# Reading a minibinder interface on a bacterial response regulator

The target is a bacterial response regulator, or possibly one domain of it.

Target sequence: MAAHRIMIVDDELDFGTTLAERLELRGFAAKAVGGAEEAMAALAADWRPDVVLLDLMMPGVDGLATLDLIKQRDPGIQVIILTGHGSTESGIIGMQRGLFDYLMKPVDIGELVARINEAGDR

The site combines a helical stretch (T88 to Q96), a strand (D101 to M104), their flanking loops and a charged patch (R115, E118 and R122). The binder has 92 residues and meets this surface mainly through helices 3 and 4.

Starting binder: MSIEEELKEIYLRSKVKTQEDAKEAHREYVEVVKRYFDDKEERRLIRQFLRLLAFALYEGDNSYEELIEELFEDSERVSRLVKKILRIMRSR

Folding the sequences together gives this model.
Amino acid sequence: MAAHRIMIVDDELDFGTTLAERLELRGFAAKAVGGAEEAMAALAADWRPDVVLLDLMMPGVDGLATLDLIKQRDPGIQVIILTGHGSTESGIIGMQRGLFDYLMKPVDIGELVARINEAGDR
Amino acid sequence: MSIEEELKEIYLRSKVKTQEDAKEAHREYVEVVKRYFDDKEERRLIRQFLRLLAFALYEGDNSYEELIEELFEDSERVSRLVKKILRIMRSR
Repeated sequence: MAAHRIMIVDDELDFGTTLAERLELRGFAAKAVGGAEEAMAALAADWRPDVVLLDLMMPGVDGLATLDLIKQRDPGIQVIILTGHGSTESGIIGMQRGLFDYLMKPVDIGELVARINEAGDR
Repeated sequence: MSIEEELKEIYLRSKVKTQEDAKEAHREYVEVVKRYFDDKEERRLIRQFLRLLAFALYEGDNSYEELIEELFEDSERVSRLVKKILRIMRSR
């Protein structure tokens, strides 16, 4: 059983909180934050996820820049993009910046858990 | 039937006009790839490529092909598949 620590970065807090609860029912330690500032604050406070689920469509925040900041802080943190809207350009940039995987909402929870475990076990 | 023939068939019958169409095409591609690749890292890389392919089909934009090939060049089997699929797209 995987016991990975998961941070969900998504400005839709109802979605993030619900997803965190579903992941905790499956044995993960999960925390939802509403944006990049909160995510970086958690890292500075030594709450270090193994995997970050990162949304790209957050108001006033560049999601790809957030990926960069996370990787600069700790290259061992694996980032999975989980977004409702994507593009070839954002996909290429994310892959160049070291994302683990790129997923589109809605996502099956079984598929998401499999991707999280692959990322955390890396 | 070869993986190229299966993926070409999905590509030719796909009418990708919405993001939902692109998501469905991606799901079909992934199911084909699972039958031909067992290695988890190769599957991950191919999933990434197929995500980009689905976006490119929806956008109708081929300008990223060289960058896409570069993203996957370090894995020989994946790179070969990527090049074959991109050649198929050019014939559309």

All structures here are computed, so every effect on binding is a prediction rather than a measurement. Each candidate is made from the best design so far, called the reference, and compared with it. In the text, residues numbered 86 or higher are the target's, and lower numbers are the binder's.

## Candidate 1

What happens when the starting binder receives R44H and F72Y?

Predicted affinity decreases. Histidine at binder position 44 still touches target F100 but loses arginine's hydrogen bond to its backbone, and Y72 gives up a faint contact with M95. Binder R51 also takes over the D101 salt bridge from R47. These losses may outweigh the relief of removing a positive charge near R122.

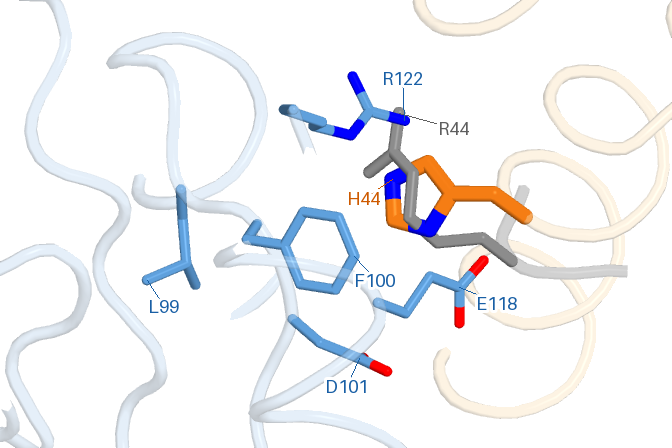
R44H near target F100 and R122, with the old side chain gray, the new one orange and target residues blue. Here and below, any dashes link polar atoms that lie close in one sampled model; the text follows the consensus of the predictions, so the two can differ.

## Candidate 2

How do Q48N and F55E, both in helix 3, affect the design?

The candidate ranks lower. N48 preserves glutamine's contacts with M95 and the F100 backbone. The F55 ring spans target G86, S87, T88, Y102 and M104, whereas glutamate reaches only S87, and binder R51 loses its hydrogen bond to Y102. A charged group probably suits this partly nonpolar patch poorly.

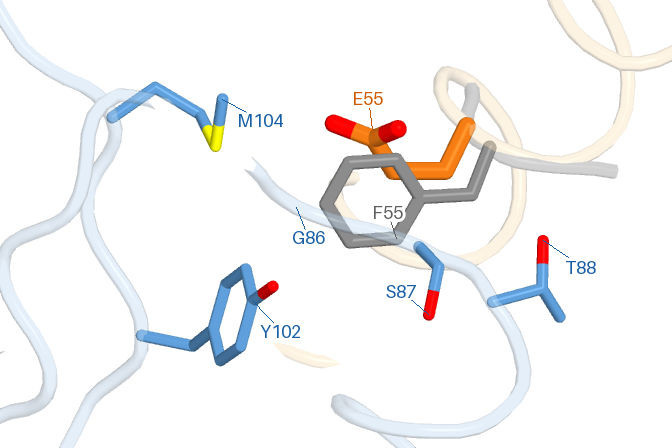
F55E with target G86, S87, T88, Y102 and M104.

## Candidate 3

What follows from L52M and E59K?

The binder is far less likely to bind, by the model. In the reference, L52 rests against target G91, I92 and M95, while E59 hydrogen-bonds to T88, including its backbone. Lysine cannot accept hydrogen bonds as glutamate does, which may matter, but the candidate cannot be placed reliably enough to read its contacts.

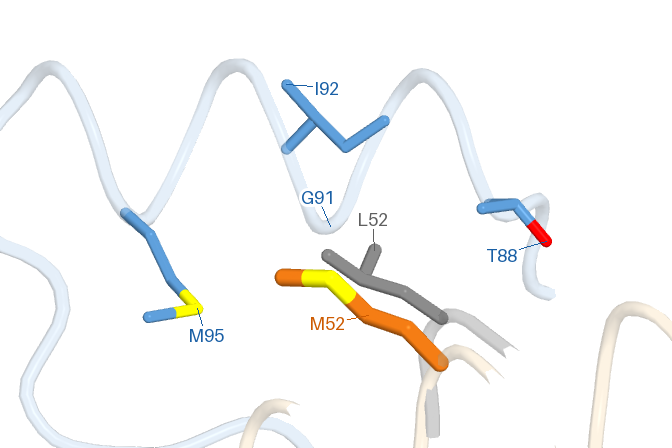
L52M with target T88, G91, I92 and M95.

## Candidate 4

How does the binder fare with F55L and F72M?

It comes out far behind in the prediction. The mutations remove a ring that covers the target from the G86 loop to the strand, and another that only grazes M95. No dependable binding arrangement emerges, so contacts cannot show which change is responsible.

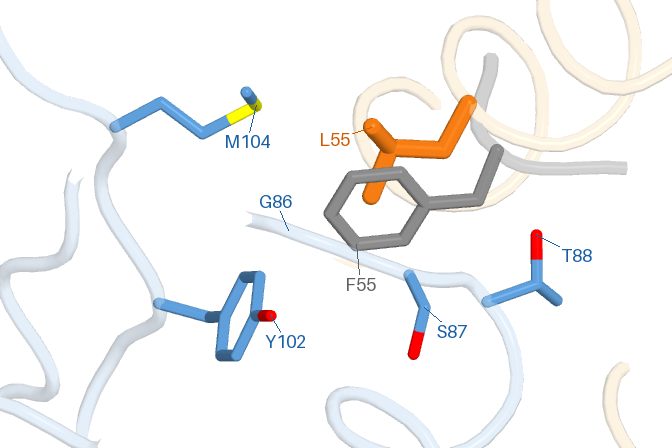
F55L with target G86, S87, T88, Y102 and M104.

## Candidate 5

What does F55L do when paired with Y29S in helix 2?

Predicted affinity increases, and both mutations enter the reference. L55 keeps target G86, S87 and T88 but no longer reaches Y102 or M104. Neither tyrosine nor serine at binder position 29 touches the target consistently, so the contacts do not explain the gain. Set beside candidate 4, this shows that the effect of a pair cannot be read from F55L alone.

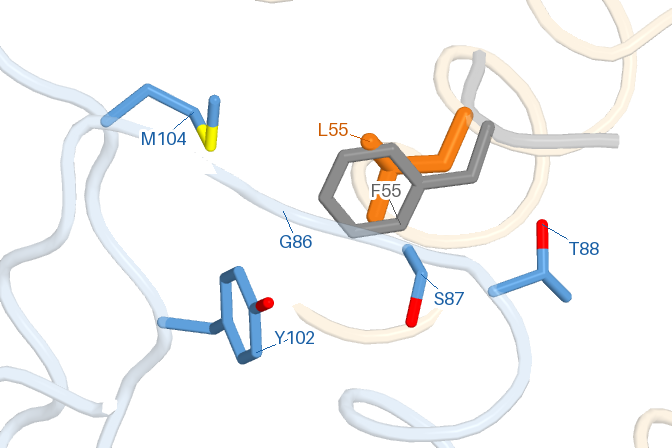
F55L beside target G86 to T88, Y102 and M104.

## Candidate 6

What is the effect of R44V with L52Q?

The predicted effect is strongly negative. Valine lacks the reach and polar tip of R44, which bonds to the target's F100 backbone. Glutamine puts an amide where L52 meets the nonpolar surface of G91, I92 and M95. Either could be costly, but the modeled placement is too uncertain to tell.

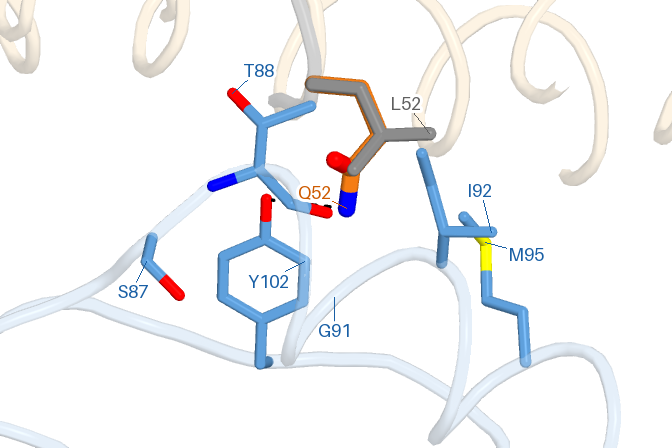
L52Q with target G91, I92, M95 and Y102.

## Candidate 7

How do the conservative mutations R47K and Y64F compare with the reference?

The candidate ranks much lower. K47 keeps the salt bridge to target E118 but loses the one to D101, perhaps because lysine's compact tip spans acids less well than arginine's broad one. F64, lacking the hydroxyl, retains T88 and I92 but loses E89. Binder K23 and R44 also lose their hydrogen bonds to the K105 and F100 backbones, although K23 finds P106.

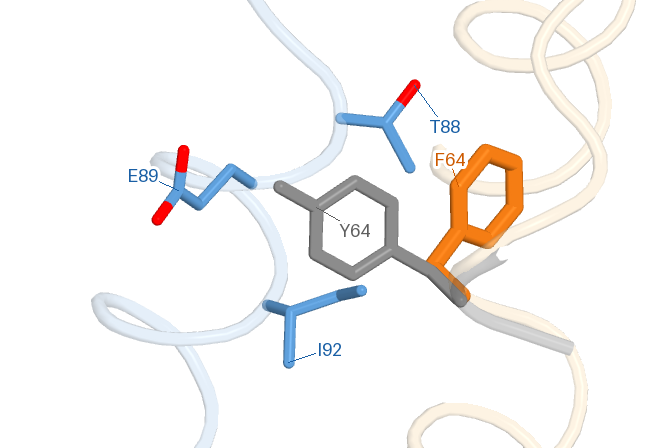
Y64F with target T88, E89 and I92.

## Candidate 8

What comes of Y64M and L67F in helix 4?

Predicted affinity decreases. M64 touches target T88, E89 and I92 just as tyrosine does, and F67 leans on I92 more fully than leucine. Nothing in these contacts accounts for the drop, though a flexible methionine may fit less snugly than a ring.

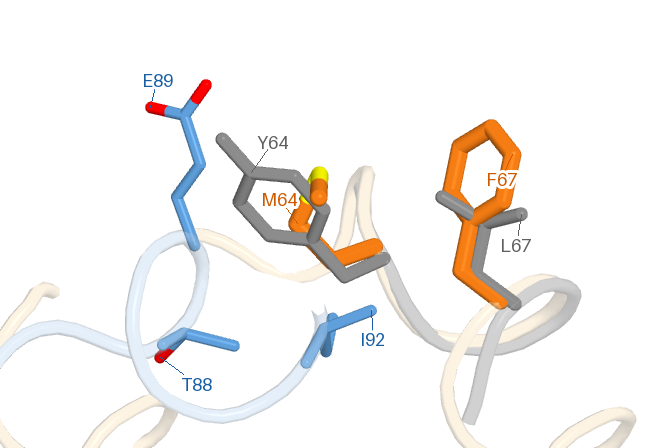
Y64M and L67F with target T88, E89 and I92.

## Candidate 9

Where do R44G and L71F leave the binder?

They leave it far behind in the prediction. Glycine abandons target F100 and tends to destabilize helices, while binder Q48 also loses its bond to the F100 backbone. F71 keeps M95 and Q96 but loses leucine's contact with I92. Loosening at both the loop and the target helix is a plausible cause.

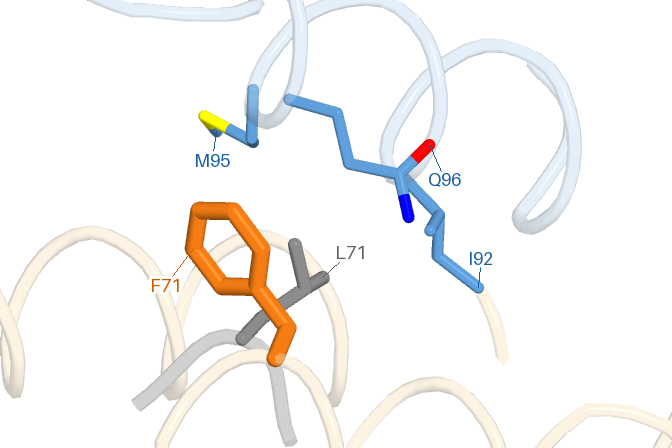
L71F with target I92, M95 and Q96.

## Candidate 10

How does the design respond to L55T and Y64L?

By the model, it is much less likely to bind. The smaller T55 keeps target S87 and T88 but loses G86, and its branched shape is less suited to a helix. L64 has the same neighbors as tyrosine. Binder I68 gains contact with T88, but the distant salt bridge from E41 to R122 disappears, hinting at a wider shift.

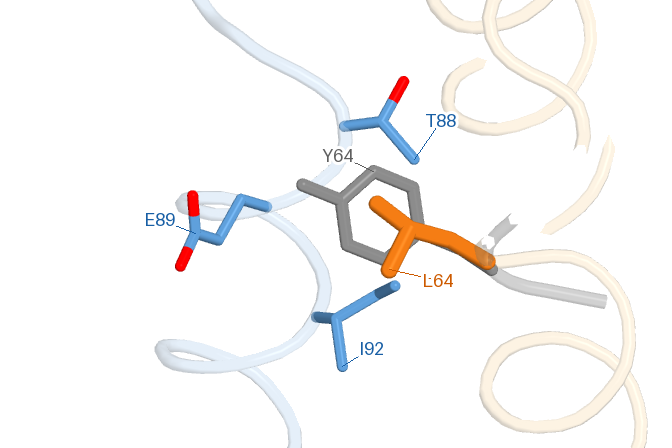
Y64L with target T88, E89 and I92.

## Candidate 11

What happens with K23N and L55F?

The candidate ranks higher and becomes the reference, with S29 retained. The restored ring at binder position 55 again reaches target Y102 and M104 as well as G86 to T88. N23 stays against M104 but loses lysine's hydrogen bond to the K105 backbone. Broader coverage by phenylalanine may help, though the two mutations cannot be separated.

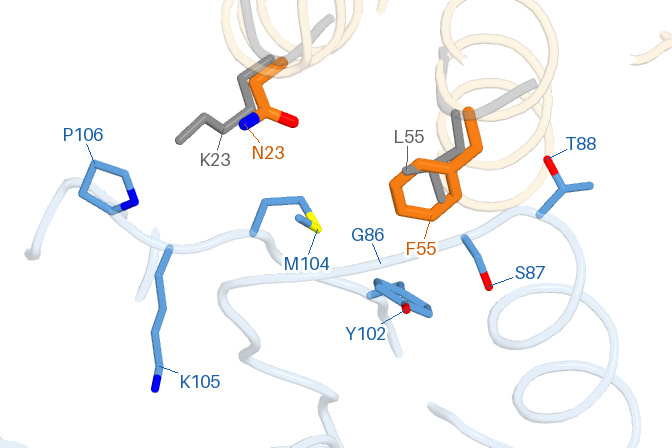
L55F and K23N with target G86 to T88, Y102 and M104 to P106.

## Candidate 12

What do F55L and L71Y do to this reference?

The predicted effect is negative. L55 reaches target Y102 this time, but not M104. Y71 gains a hydrogen bond to the M95 backbone while giving up I92 and Q96. The new bond apparently does not repay the lost packing.

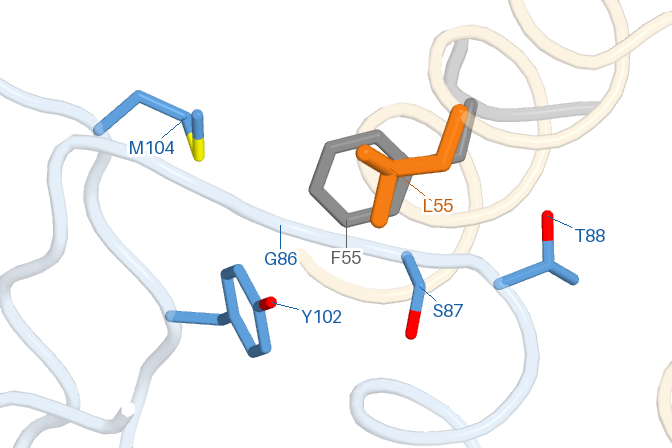
F55L among target G86, S87, T88, Y102 and M104.

## Candidate 13

How does the pair F55Y and F72L fare?

Predicted affinity decreases sharply. Y55 has all of phenylalanine's target neighbors, and L72 brushes M95 as lightly as F72. Binder L52 gains T88 while Y64 loses E89. Burying the added hydroxyl could carry a cost, but these small contact changes do not explain so large a drop.

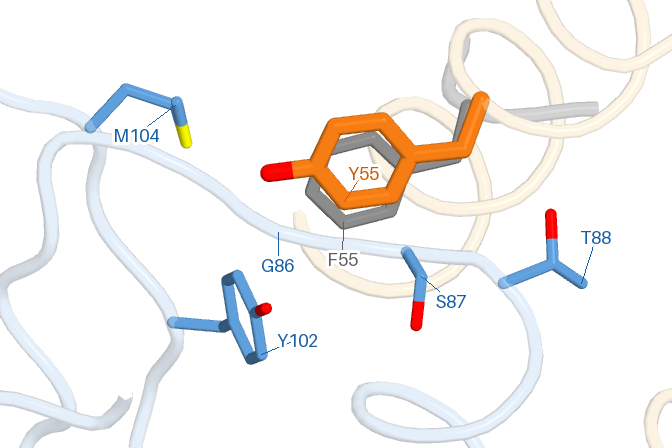
F55Y with target G86, S87, T88, Y102 and M104.

## Candidate 14

What results from Q48Y and L67Q?

The binder is more likely to bind, by the model, and both mutations join the reference. Q48 touches target M95 and L99 and bonds to the L99 and F100 backbones. Y48 instead bonds to the G91 and M95 backbones and lies against G91, M95, L99, D101 and Y102. A ring with a polar tip seems well suited to this space between helix and strand.

Q67 also meets I92 more fully than leucine does, and binder F72 settles against M95 as L52 leaves it. The gain belongs to the pair.

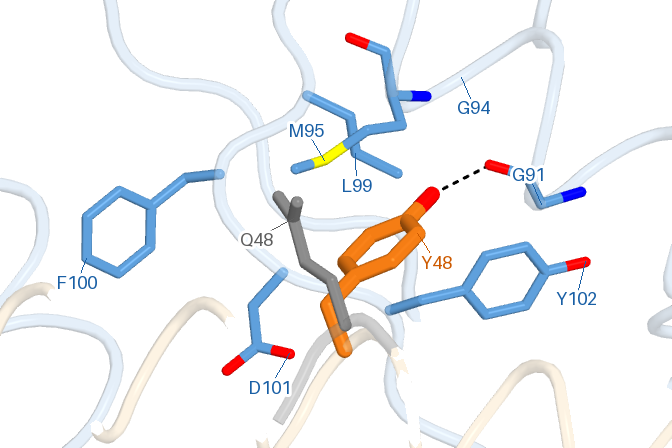
Q48Y with target G91, M95, L99, D101 and Y102.

## Candidate 15

What is the effect of R51K with L71F?

The candidate ranks far lower. R51 hydrogen-bonds to the target's Y102 backbone and lies along Y102 and M104, whereas lysine only skims them. This suggests that arginine's shape matters beyond its charge. F71 trades I92 for Q96, so both aromatic replacements tried at this position lose touch with I92.

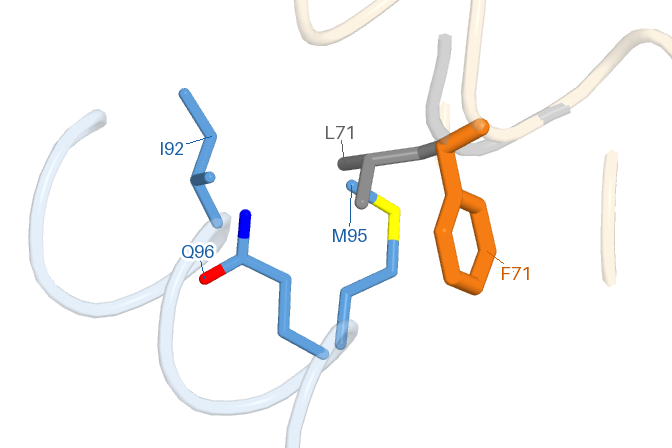
L71F beside target I92, M95 and Q96.

## Candidate 16

How do E41Q and F55Y change the picture?

The design comes out behind in the prediction. Neutral Q41 cannot keep the salt bridge to target R122, and a new one between binder K40 and target D121 evidently does not offset the pair's cost. Y55 again matches phenylalanine's contacts, but binder R51 no longer rests against Y102.

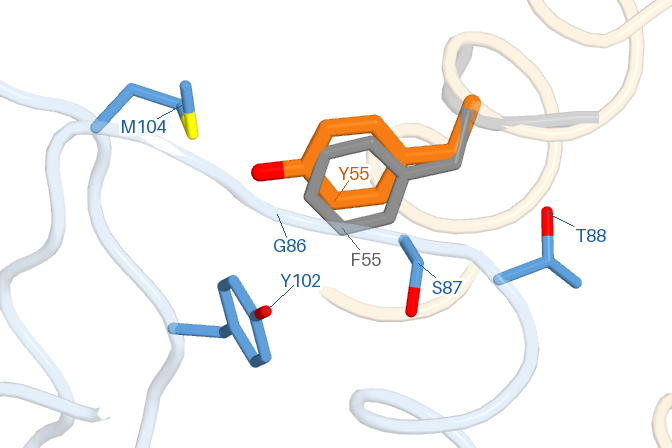
F55Y beside target G86 to T88, Y102 and M104.

## Candidate 17

What follows from R44Y and Y48L?

Predicted affinity decreases. Y44 preserves the hydrogen bond to the target's F100 backbone and touches R122 without charge repulsion. L48 keeps only M95 and D101, and it cannot make tyrosine's hydrogen bonds. Position 48 is the likelier source of the loss, though it is not tested alone.

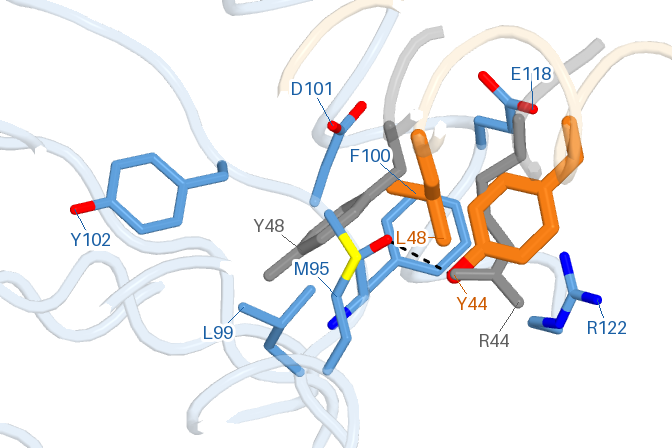
Y48L and R44Y with target M95, F100, D101 and R122.

## Candidate 18

How does the binder do with R47Y and Y64R?

The model makes it less likely to bind. Y47 loses the salt bridges to target D101 and E118 and has only a marginal contact with R115. R64 gains a salt bridge to E89 while retaining T88 and I92. That charge pair may be worth less than those surrendered at position 47.

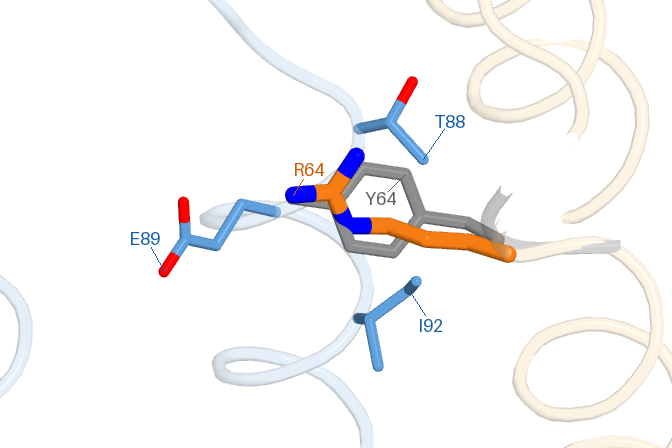
Y64R with target T88, E89 and I92.

## Candidate 19

What happens when S29Y and Y48Q restore two starting residues?

The predicted effect is negative. Binder position 29 still has no lasting target contact. Q48 touches target M95 and L99 and bonds to the F100 backbone, but loses tyrosine's bonds to the helix and its contacts with G91, D101 and Y102. This supports a role for Y48, although an indirect effect from position 29 remains possible.

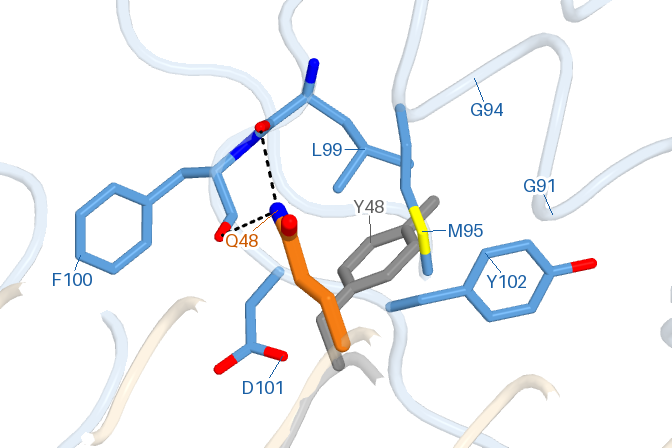
Y48Q with target G91, M95, L99, F100 and Y102.

## The final design

The best design is candidate 14, which carries K23N, Y29S, Q48Y and L67Q. It ranks far higher than the start in the prediction, and its interface is modeled with confidence.

Final binder: MSIEEELKEIYLRSKVKTQEDANEAHRESVEVVKRYFDDKEERRLIRYFLRLLAFALYEGDNSYEEQIEELFEDSERVSRLVKKILRIMRSR

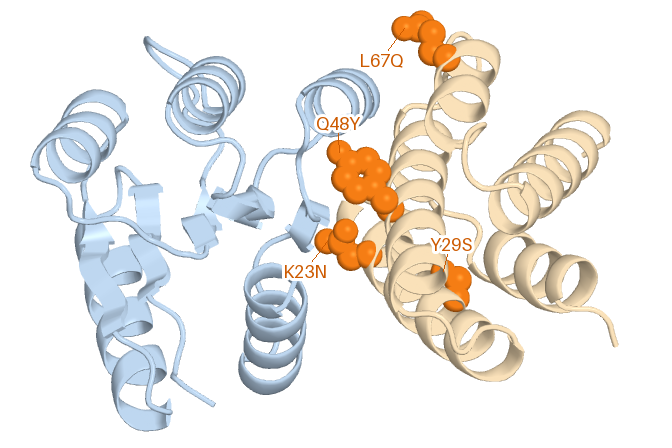
The final complex, with the target pale blue, the binder pale orange and side chains that differ from the start as orange spheres.

## What this target wants from a binder

Because every candidate changes two residues, preferences at single positions are inferences. On binder helix 3, the predictions favor tyrosine at 48, which fits between the target's helix and strand and bonds to the G91 and M95 backbones. At 55 they favor a nonpolar residue: phenylalanine covers G86 to T88, Y102 and M104, and leucine is tolerated in one setting.

Around these, the favored design keeps R51 against the strand, R44 at the F100 backbone, R47 paired with D101 and E118, and E41 paired with R122. L52 sits against G91, while E59 and the A56 backbone hydrogen-bond to T88. On helix 4, Y64, Q67, I68 and L71 surround target I92, and L71 and F72 cover M95. On helix 2, N23 touches M104, while S29 has no evident interface role.

The predictions argue against glutamate, threonine or tyrosine at 55, aromatic rings at 71, and lysine in place of arginine at 47 or 51. Every candidate that replaces R44, L52, E59, Y64 or F72 also ranks lower, so the predictions favor keeping them, even where a substitute looks similar or offers a new contact.